# Design review: a minibinder against a Woesebacteria methyltransferase

This site on a class I SAM-dependent methyltransferase from Candidatus Woesebacteria posed a mixed chemical problem. Aromatic rings, prolines and leucines lay among charged side chains and exposed loop backbone, so a binder had to cover nonpolar surface while accommodating the polar groups beside it.

Target sequence: MKYTPGWSSHYPVLIKVFEHTKGDVLELGMGLFSTPLLHWLCMDQHRKLISLDRQQKYFDLNRRFQSDTHKIYLVEDWNKVDINHSWSFALVDHDPAERRIEEIKKIANNTQYVIVHDTDPKENKYYHYDQIYPLFKYRYDYTLCSPNTTVLSNFFDLDFLYNKTNDKIQI

Starting binder sequence: ELNYVETIKRLIKKLKRAKKEGKLSSEDKELAEIQIKFLKSQVKAQKGGGDEDKEDKVEKKYADALEEMAKKKYNKQFKDED

Predicted structure:
Amino acid sequence: MKYTPGWSSHYPVLIKVFEHTKGDVLELGMGLFSTPLLHWLCMDQHRKLISLDRQQKYFDLNRRFQSDTHKIYLVEDWNKVDINHSWSFALVDHDPAERRIEEIKKIANNTQYVIVHDTDPKENKYYHYDQIYPLFKYRYDYTLCSPNTTVLSNFFDLDFLYNKTNDKIQI
Amino acid sequence: ELNYVETIKRLIKKLKRAKKEGKLSSEDKELAEIQIKFLKSQVKAQKGGGDEDKEDKVEKKYADALEEMAKKKYNKQFKDED
Repeated sequence: MKYTPGWSSHYPVLIKVFEHTKGDVLELGMGLFSTPLLHWLCMDQHRKLISLDRQQKYFDLNRRFQSDTHKIYLVEDWNKVDINHSWSFALVDHDPAERRIEEIKKIANNTQYVIVHDTDPKENKYYHYDQIYPLFKYRYDYTLCSPNTTVLSNFFDLDFLYNKTNDKIQI
Repeated sequence: ELNYVETIKRLIKKLKRAKKEGKLSSEDKELAEIQIKFLKSQVKAQKGGGDEDKEDKVEKKYADALEEMAKKKYNKQFKDED
């Protein structure tokens, strides 16, 4: 059965990639769902988390998470944001919609795993993700939850995200 | 293939462990309790065959709780500055 969890539809991917990786985490686009989740996960593992959002509302709601492990910033202009850093993974979920591909381009070669939310094919008219998919060697589309979540990497295959269904063949 | 309900159950266990281990402030324990309640409610809503009204209510209740907690902290801080 396909699940429709709304704003938490990326949770399975976020948790699996978090468990698979070590190192710093980038969150582009804060909210009430991903930001508290990543905060606890990164605090528990002593991993640095950087969260950025343009919306004052989400900055105000989440600034309480500011801590030794979690730095939160309000963005006025995405073009002036320096995200040139080595990231274990990044969540791309920010506004405005057409902006997401620009930040993806900036991190494609310095981020082990790029996690993109709202990747249903019909959303390409708003997000233009078809322009950045060719920039990556590896792609995994998680479609069991709506909206879809896609993982992209230039560094590692994504086998850890797949079920081990081949066992039946090997008897 | 990643299962949403199984993943959320694992996350509930992680949050309960973090709360039990006493590493959280009283405010952070309150936040964790709100998150656990939300996650438990999501498991029930998804297993119940996807009632849109129940799913919307679960998310709204969670969002309202987080917004109320943030407003209490902000109002207290603003009042002290006066």

The structures and binding changes described here were predicted by a computational model, and none was observed experimentally.

The 82-residue binder began with three helices against the site. Helix 1 ran along target P12, I15 and E19, helix 2 met target Y11 and W40, and helix 3 covered target L32 and F33. Each variant was made from, and compared with, the best design up to that point, called the parent sequence.

## 1. L2→I, T7→E, E27→N and A63→M

These four substitutions came out ahead in the prediction and were carried forward. Binder M63 reached target L32 and F33, where alanine had only grazed L32. Binder E7 left target I15 and formed a salt bridge with K16, while binder N27 gave up the bridge to target R64. Binder I2 kept the leucine's contacts. The added packing and new charge pair may both have helped, but neither was isolated.

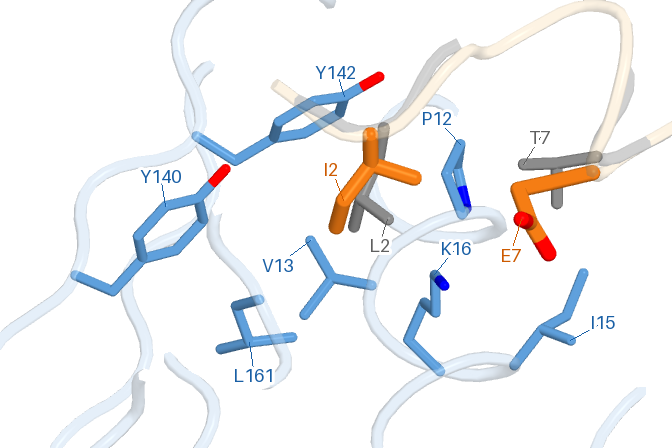
L2→I and T7→E, with old side chains gray, new ones orange, and target residues including P12, K16 and Y142 blue. Throughout, dashed lines are the polar contacts of just the one model drawn; the description keeps to bonds found in a majority of the models.

## 2. M63→I

With M63→I, the variant ranked about level with the parent sequence, which was retained. Both side chains lay against target L32 and F33, suggesting that this hydrophobic patch accepted either shape.

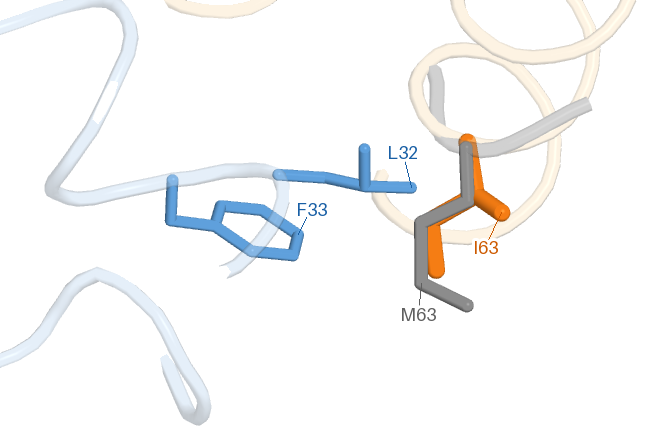
M63→I beside target L32 and F33.

## 3. Y4→L

Y4→L was predicted to diminish binding greatly and was dropped. The tyrosine, at the start of helix 1, had nestled among target Y3, P5, P12 and C145. The variant could not be placed reliably, so its contacts were unknown. A flat aromatic ring probably suited those proline and tyrosine surfaces better than a branched chain.

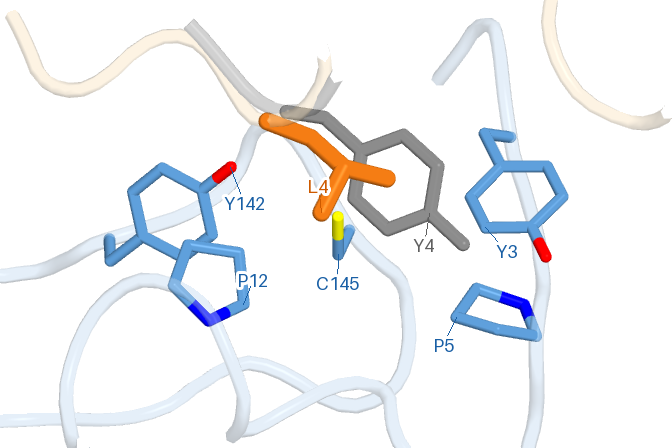
Y4→L among target Y3, P5, P12 and C145.

## 4. Y4→F, K14→R and L66→Q

This combination ranked higher and became the parent sequence. Binder F4 preserved the ring's packing, so the hydroxyl appeared dispensable, and binder R14 maintained the salt bridge to target E19. In helix 3, Q66 exchanged contact with target L32 for packing against P36 and hydrogen bonds to R64. Binder Y74 also gained contact with target R63. The benefit could not be assigned to any one substitution.

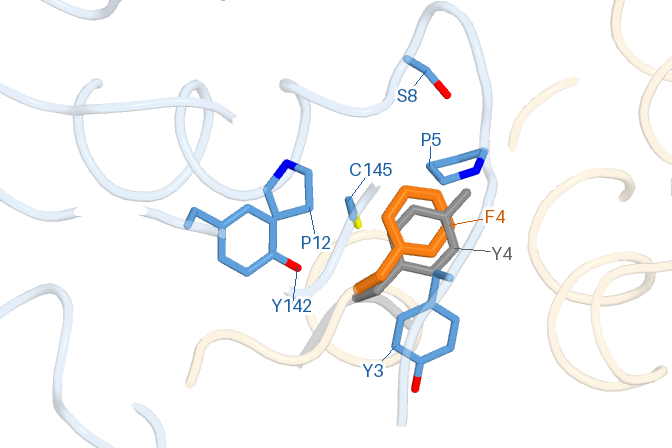
Y4→F with target Y3, P5, S8, P12 and C145.

## 5. R10→H, R14→E, F38→H and E55→D

The variant was inferior by the score and was set aside. Both helix 1 arginines had formed salt bridges with target E19; histidine offered a hydrogen bond instead, and the like-charged glutamate hardly reached it. Binder H38 kept target F33 but lost S8 and Y11. New hydrogen bonds from binder D55 to target T4 apparently did not offset these losses.

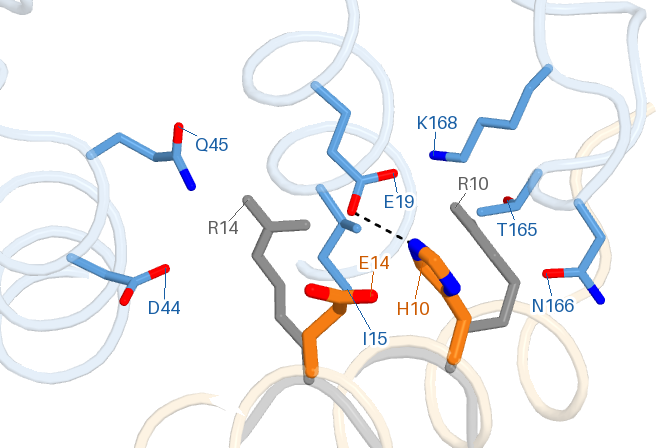
R10→H and R14→E near target I15, E19, D44 and T165.

## 6. F4→E, L15→S and M69→N

These substitutions came out behind in the prediction and were not kept. Binder E4 still touched target P12 and C145 but lost Y3 and P5. Binder S15 and N69 gained hydrogen bonds to target W40 and R64, respectively. Placing a carboxylate in the ring's largely nonpolar seat was a plausible cost, though the contacts did not explain why this variant suffered less than the one with leucine there.

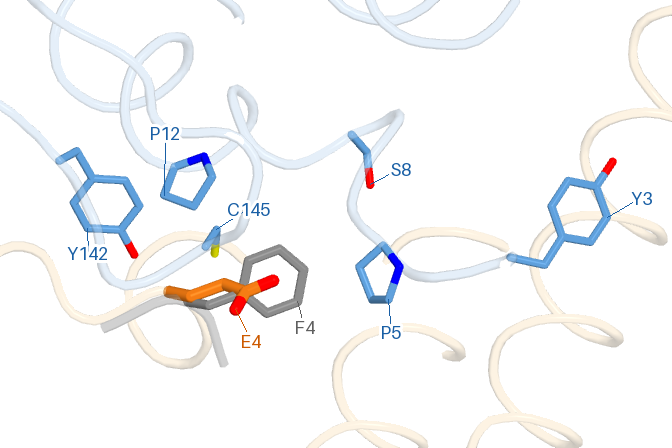
F4→E amid target Y3, P5, P12 and C145.

## 7. Y62→F, Q66→I and M69→N

This helix 3 variant ranked far lower, leaving the parent sequence in place. Without its hydroxyl, binder residue 62 lost the hydrogen bond to the backbone of target L32 and rested on F33 alone. Binder I66 touched target L32 instead of P36 and R64, although binder N69 picked up a hydrogen bond to that arginine. The losses at either 62 or 66 could have been responsible.

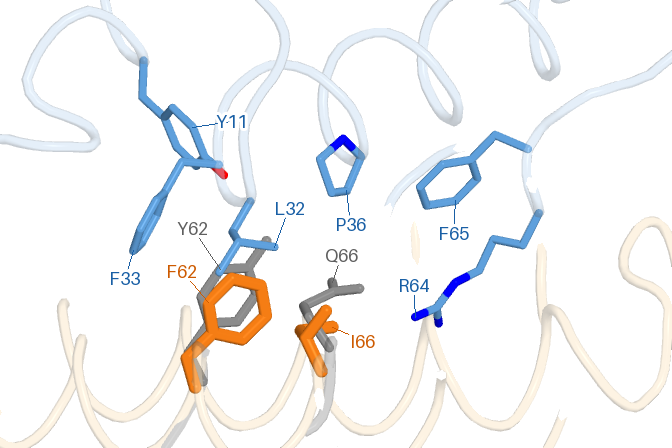
Y62→F and Q66→I facing target L32, F33, P36 and R64.

## 8. Q66→N

On its own, Q66→N fell far behind in the prediction and was discarded. Asparagine, one methylene shorter, still hydrogen-bonded to target R64, but the backbone hydrogen bond disappeared and packing moved from target P36 to L32. Reach therefore seemed to matter more than simply having an amide.

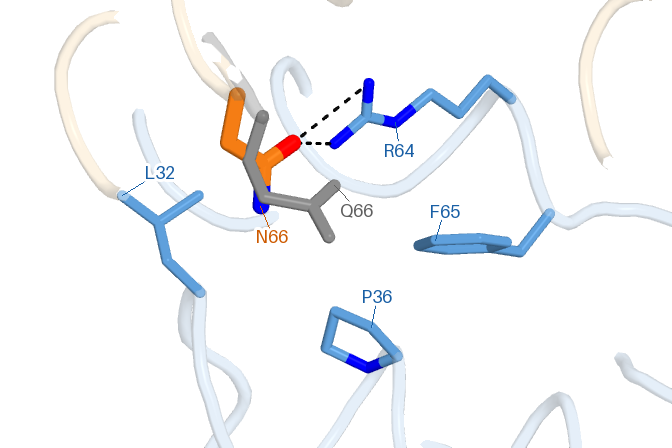
Q66→N with target L32, P36, R64 and F65.

## 9. R10→K, Q35→L and Q66→I

Predicted binding was essentially unchanged, and the variant was not adopted. Binder K10 kept the bridge to target E19 but sat near the positive target K16. Binder L35 moved from target P36 to W40, while binder I66 covered target L32 and P36 without bonding to R64. Position 66 thus retained a proline contact it had lost in variants 7 and 8, which may have contributed to the milder result.

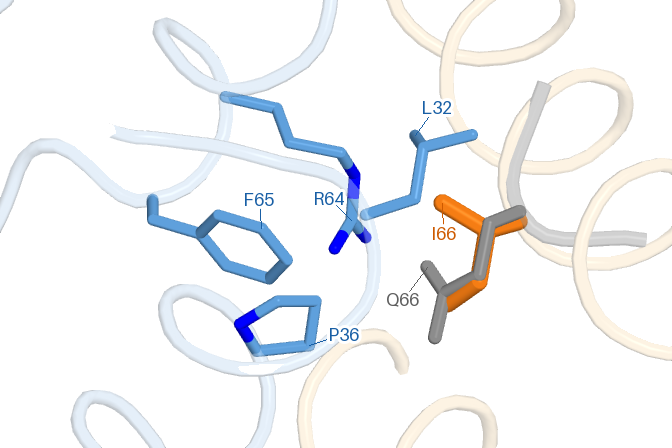
Q66→I near target L32, P36, R64 and F65.

## 10. R14→V

R14→V proved far inferior by the score and was rejected. Valine touched target L41 and D44 but could not replace the salt bridge to E19. The binder's N-terminal region also lost a backbone hydrogen bond to target Y142 and packing against target Y3. Since variant 5 had lost the same bridge at a smaller cost, this wider loosening may have added to the penalty.

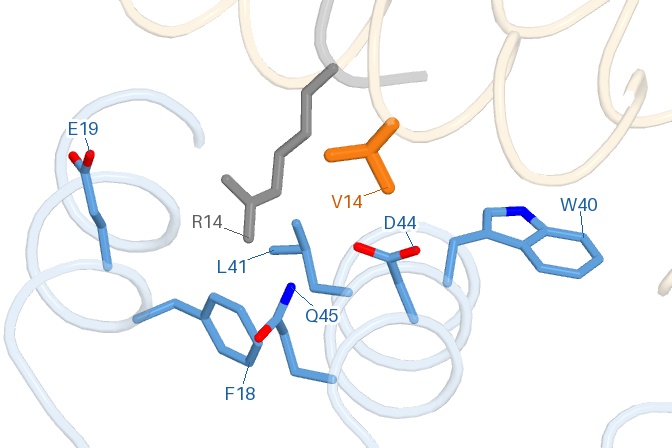
R14→V with target E19, W40, L41 and D44.

## 11. N3→Y, F4→L, R17→W and D28→V

Together these ranked far lower, and none was retained. No reliable bound arrangement emerged. In the parent sequence, binder N3 had hydrogen-bonded to target Y3, binder D28 had touched target M43, and binder R17 had lacked a consistent partner. Leucine at binder position 4 was a likely contributor, given its effect alone in variant 3.

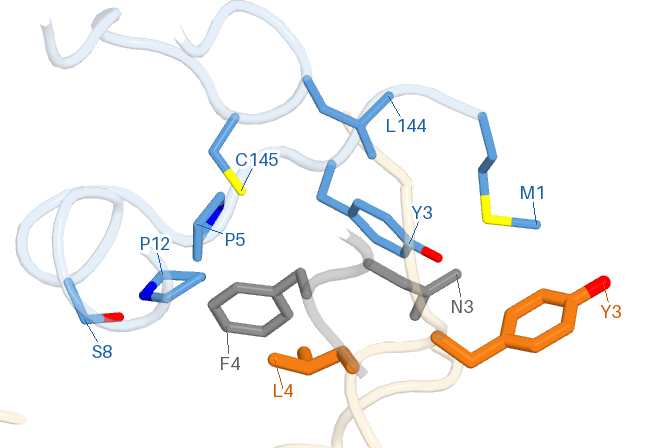
F4→L and N3→Y laid onto the parent sequence's pose, with target Y3, P5, P12 and C145.

## 12. Y74→D

The prediction put Y74→D behind, so tyrosine stayed. Its ring, late in helix 3, had lain against target R63, whereas aspartate only brushed target D60 and R63. The short acid presumably sacrificed that packing without forming a useful charge pair.

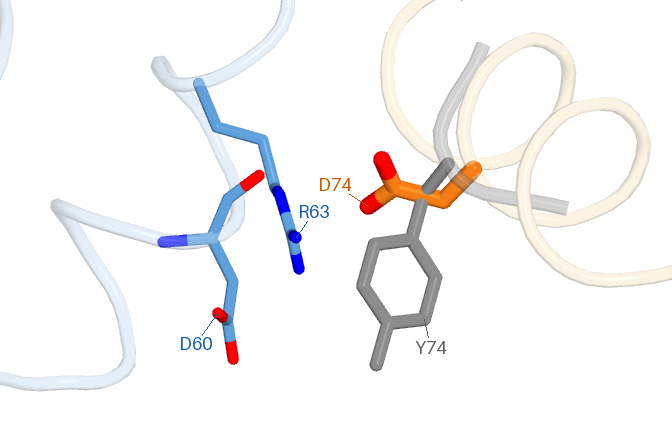
Y74→D beside target D60 and R63.

## 13. E1→V

E1→V was predicted to diminish binding and was not carried forward. The terminal glutamate had only skimmed target Y140, T143 and L144, while valine made a main-chain hydrogen bond with target Y162. Elsewhere, binder V5 lost target Y3 and binder Q42 lost target P5. Repositioning of the terminus might have been costly, but the local contacts offered no clear explanation.

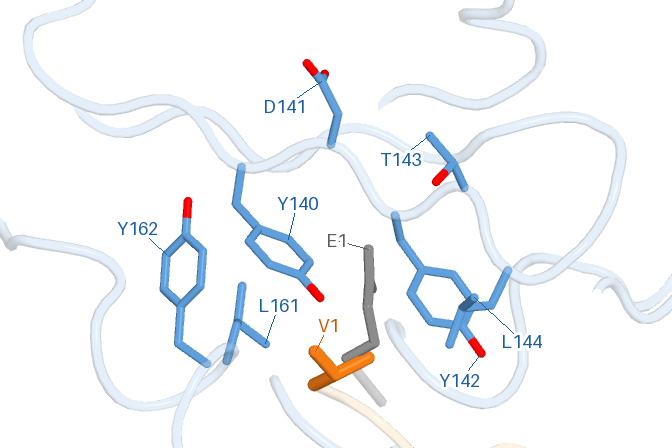
E1→V near target Y140, T143, L144 and Y162.

## 14. R17→A, A18→I, F38→Q and E59→Y

This variant roughly tied with the parent sequence and did not replace it. The binder shifted, with its residue 18 moving from target W40 to L41 and D44, and its residue 17 still unengaged. Binder Q38 traded target S8, Y11 and F33 for W7, and binder Y59 replaced a hydrogen bond to that tryptophan's backbone with packing. Gains and losses may have cancelled in the altered pose.

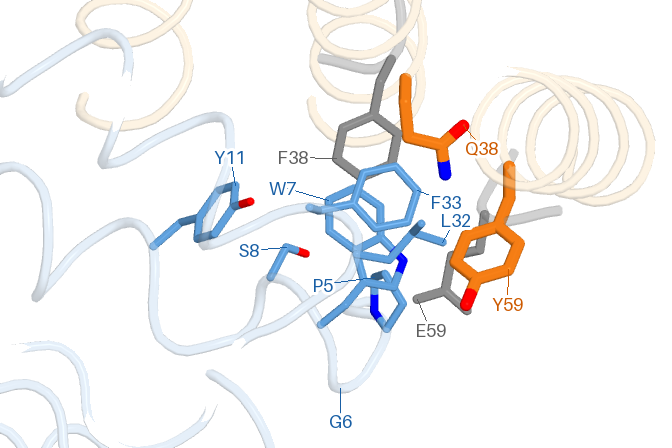
E59→Y and F38→Q around target W7, S8, Y11 and F33.

## 15. N3→L

N3→L ranked far lower and was dropped. Leucine, in the loop before helix 1, lay against target Y3 and L144 but could not supply asparagine's hydrogen bond to Y3. Neighbouring binder F4 and V5 lost target P5 and Y3, respectively. A small polar residue here probably helped seat the start of the helix.

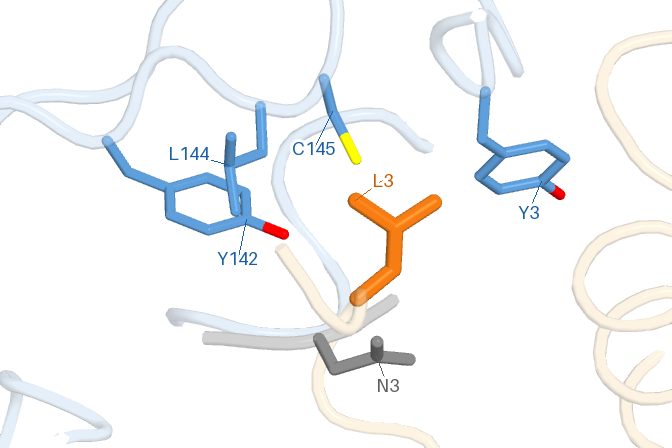
N3→L with target Y3, Y142, L144 and C145.

## 16. Q35→L

Alone, Q35→L was predicted to boost binding, and it entered the parent sequence. This helix 2 position exchanged target P36 for W40, whose broad indole ring plausibly suited a nonpolar partner. Binder R14 also gained a salt bridge to target D44. In hindsight, R10→K, Q66→I or both had probably masked this benefit in variant 9.

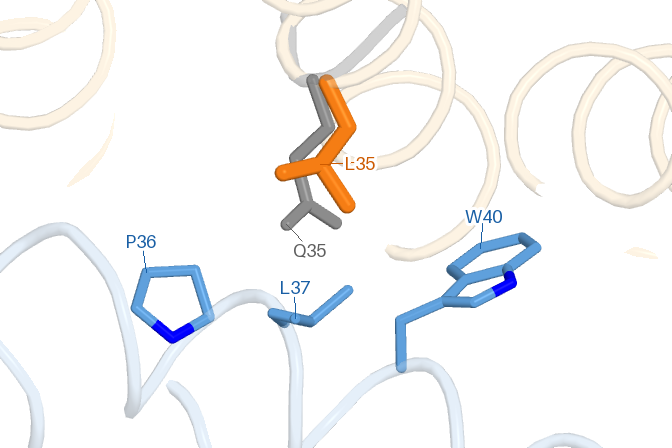
Q35→L beside target P36, L37 and W40.

## 17. N3→D, Q42→L and E55→S

The variant was superior by the score, and all three substitutions were kept. Binder D3 hydrogen-bonded to target Y3, which asparagine had only grazed in the latest parent sequence. Binder L42 stayed against target P5 while giving up hydrogen bonds to P5 and S8. Binder S55 kept the hydrogen bond to target T4 and added packing, and binder Q46, D51 and E52 also engaged that threonine. A closer fit around this target loop may have explained the joint gain.

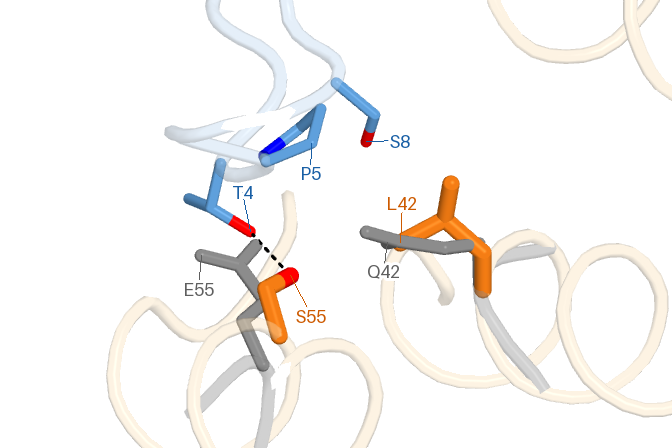
Q42→L and E55→S with target T4, P5 and S8.

## The resulting design

Variant 17 was the best overall, ranking far above the starting binder with a confidently predicted interface. It carried L2→I, N3→D, Y4→F, T7→E, K14→R, E27→N, Q35→L, Q42→L, E55→S, A63→M and L66→Q.

Final sequence: EIDFVEEIKRLIKRLKRAKKEGKLSSNDKELAEILIKFLKSLVKAQKGGGDEDKSDKVEKKYMDAQEEMAKKKYNKQFKDED

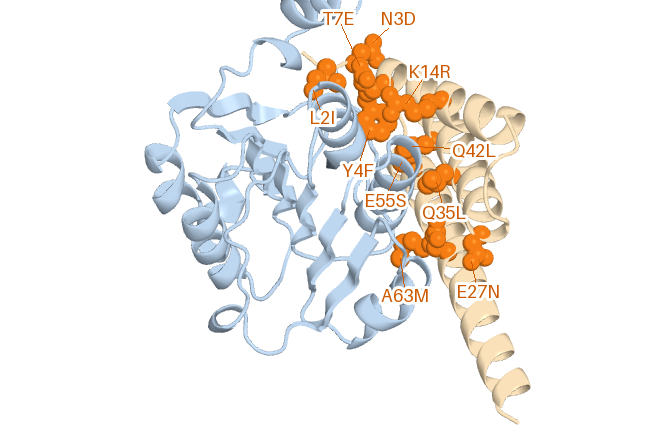
The final complex, with the target pale blue, the binder pale orange, and side chains that differ from the start as orange spheres.

## What this target wants from a binder

Near the binder's N-terminus, the predictions favored an aromatic ring at position 4 against target Y3, P5, P12 and C145, preceded by a small hydrogen-bonding residue at 3. Further along helix 1, they favored long positive side chains at 10 and 14, facing target E19.

In helices 2 and 3, they favored leucine at 35 against target W40, glutamine at 66 reaching target P36 and R64, and tyrosine at 74 against target R63. Methionine and isoleucine served about equally at 63. Tyrosine at 62, bonding to the backbone of target L32, and serine at 55, beside target T4, were supported only by combined substitutions.

The clearest things to avoid in the binder were leucine at 3 or 4, valine at 14 and asparagine at 66, with smaller predicted penalties for valine at 1 and aspartate at 74.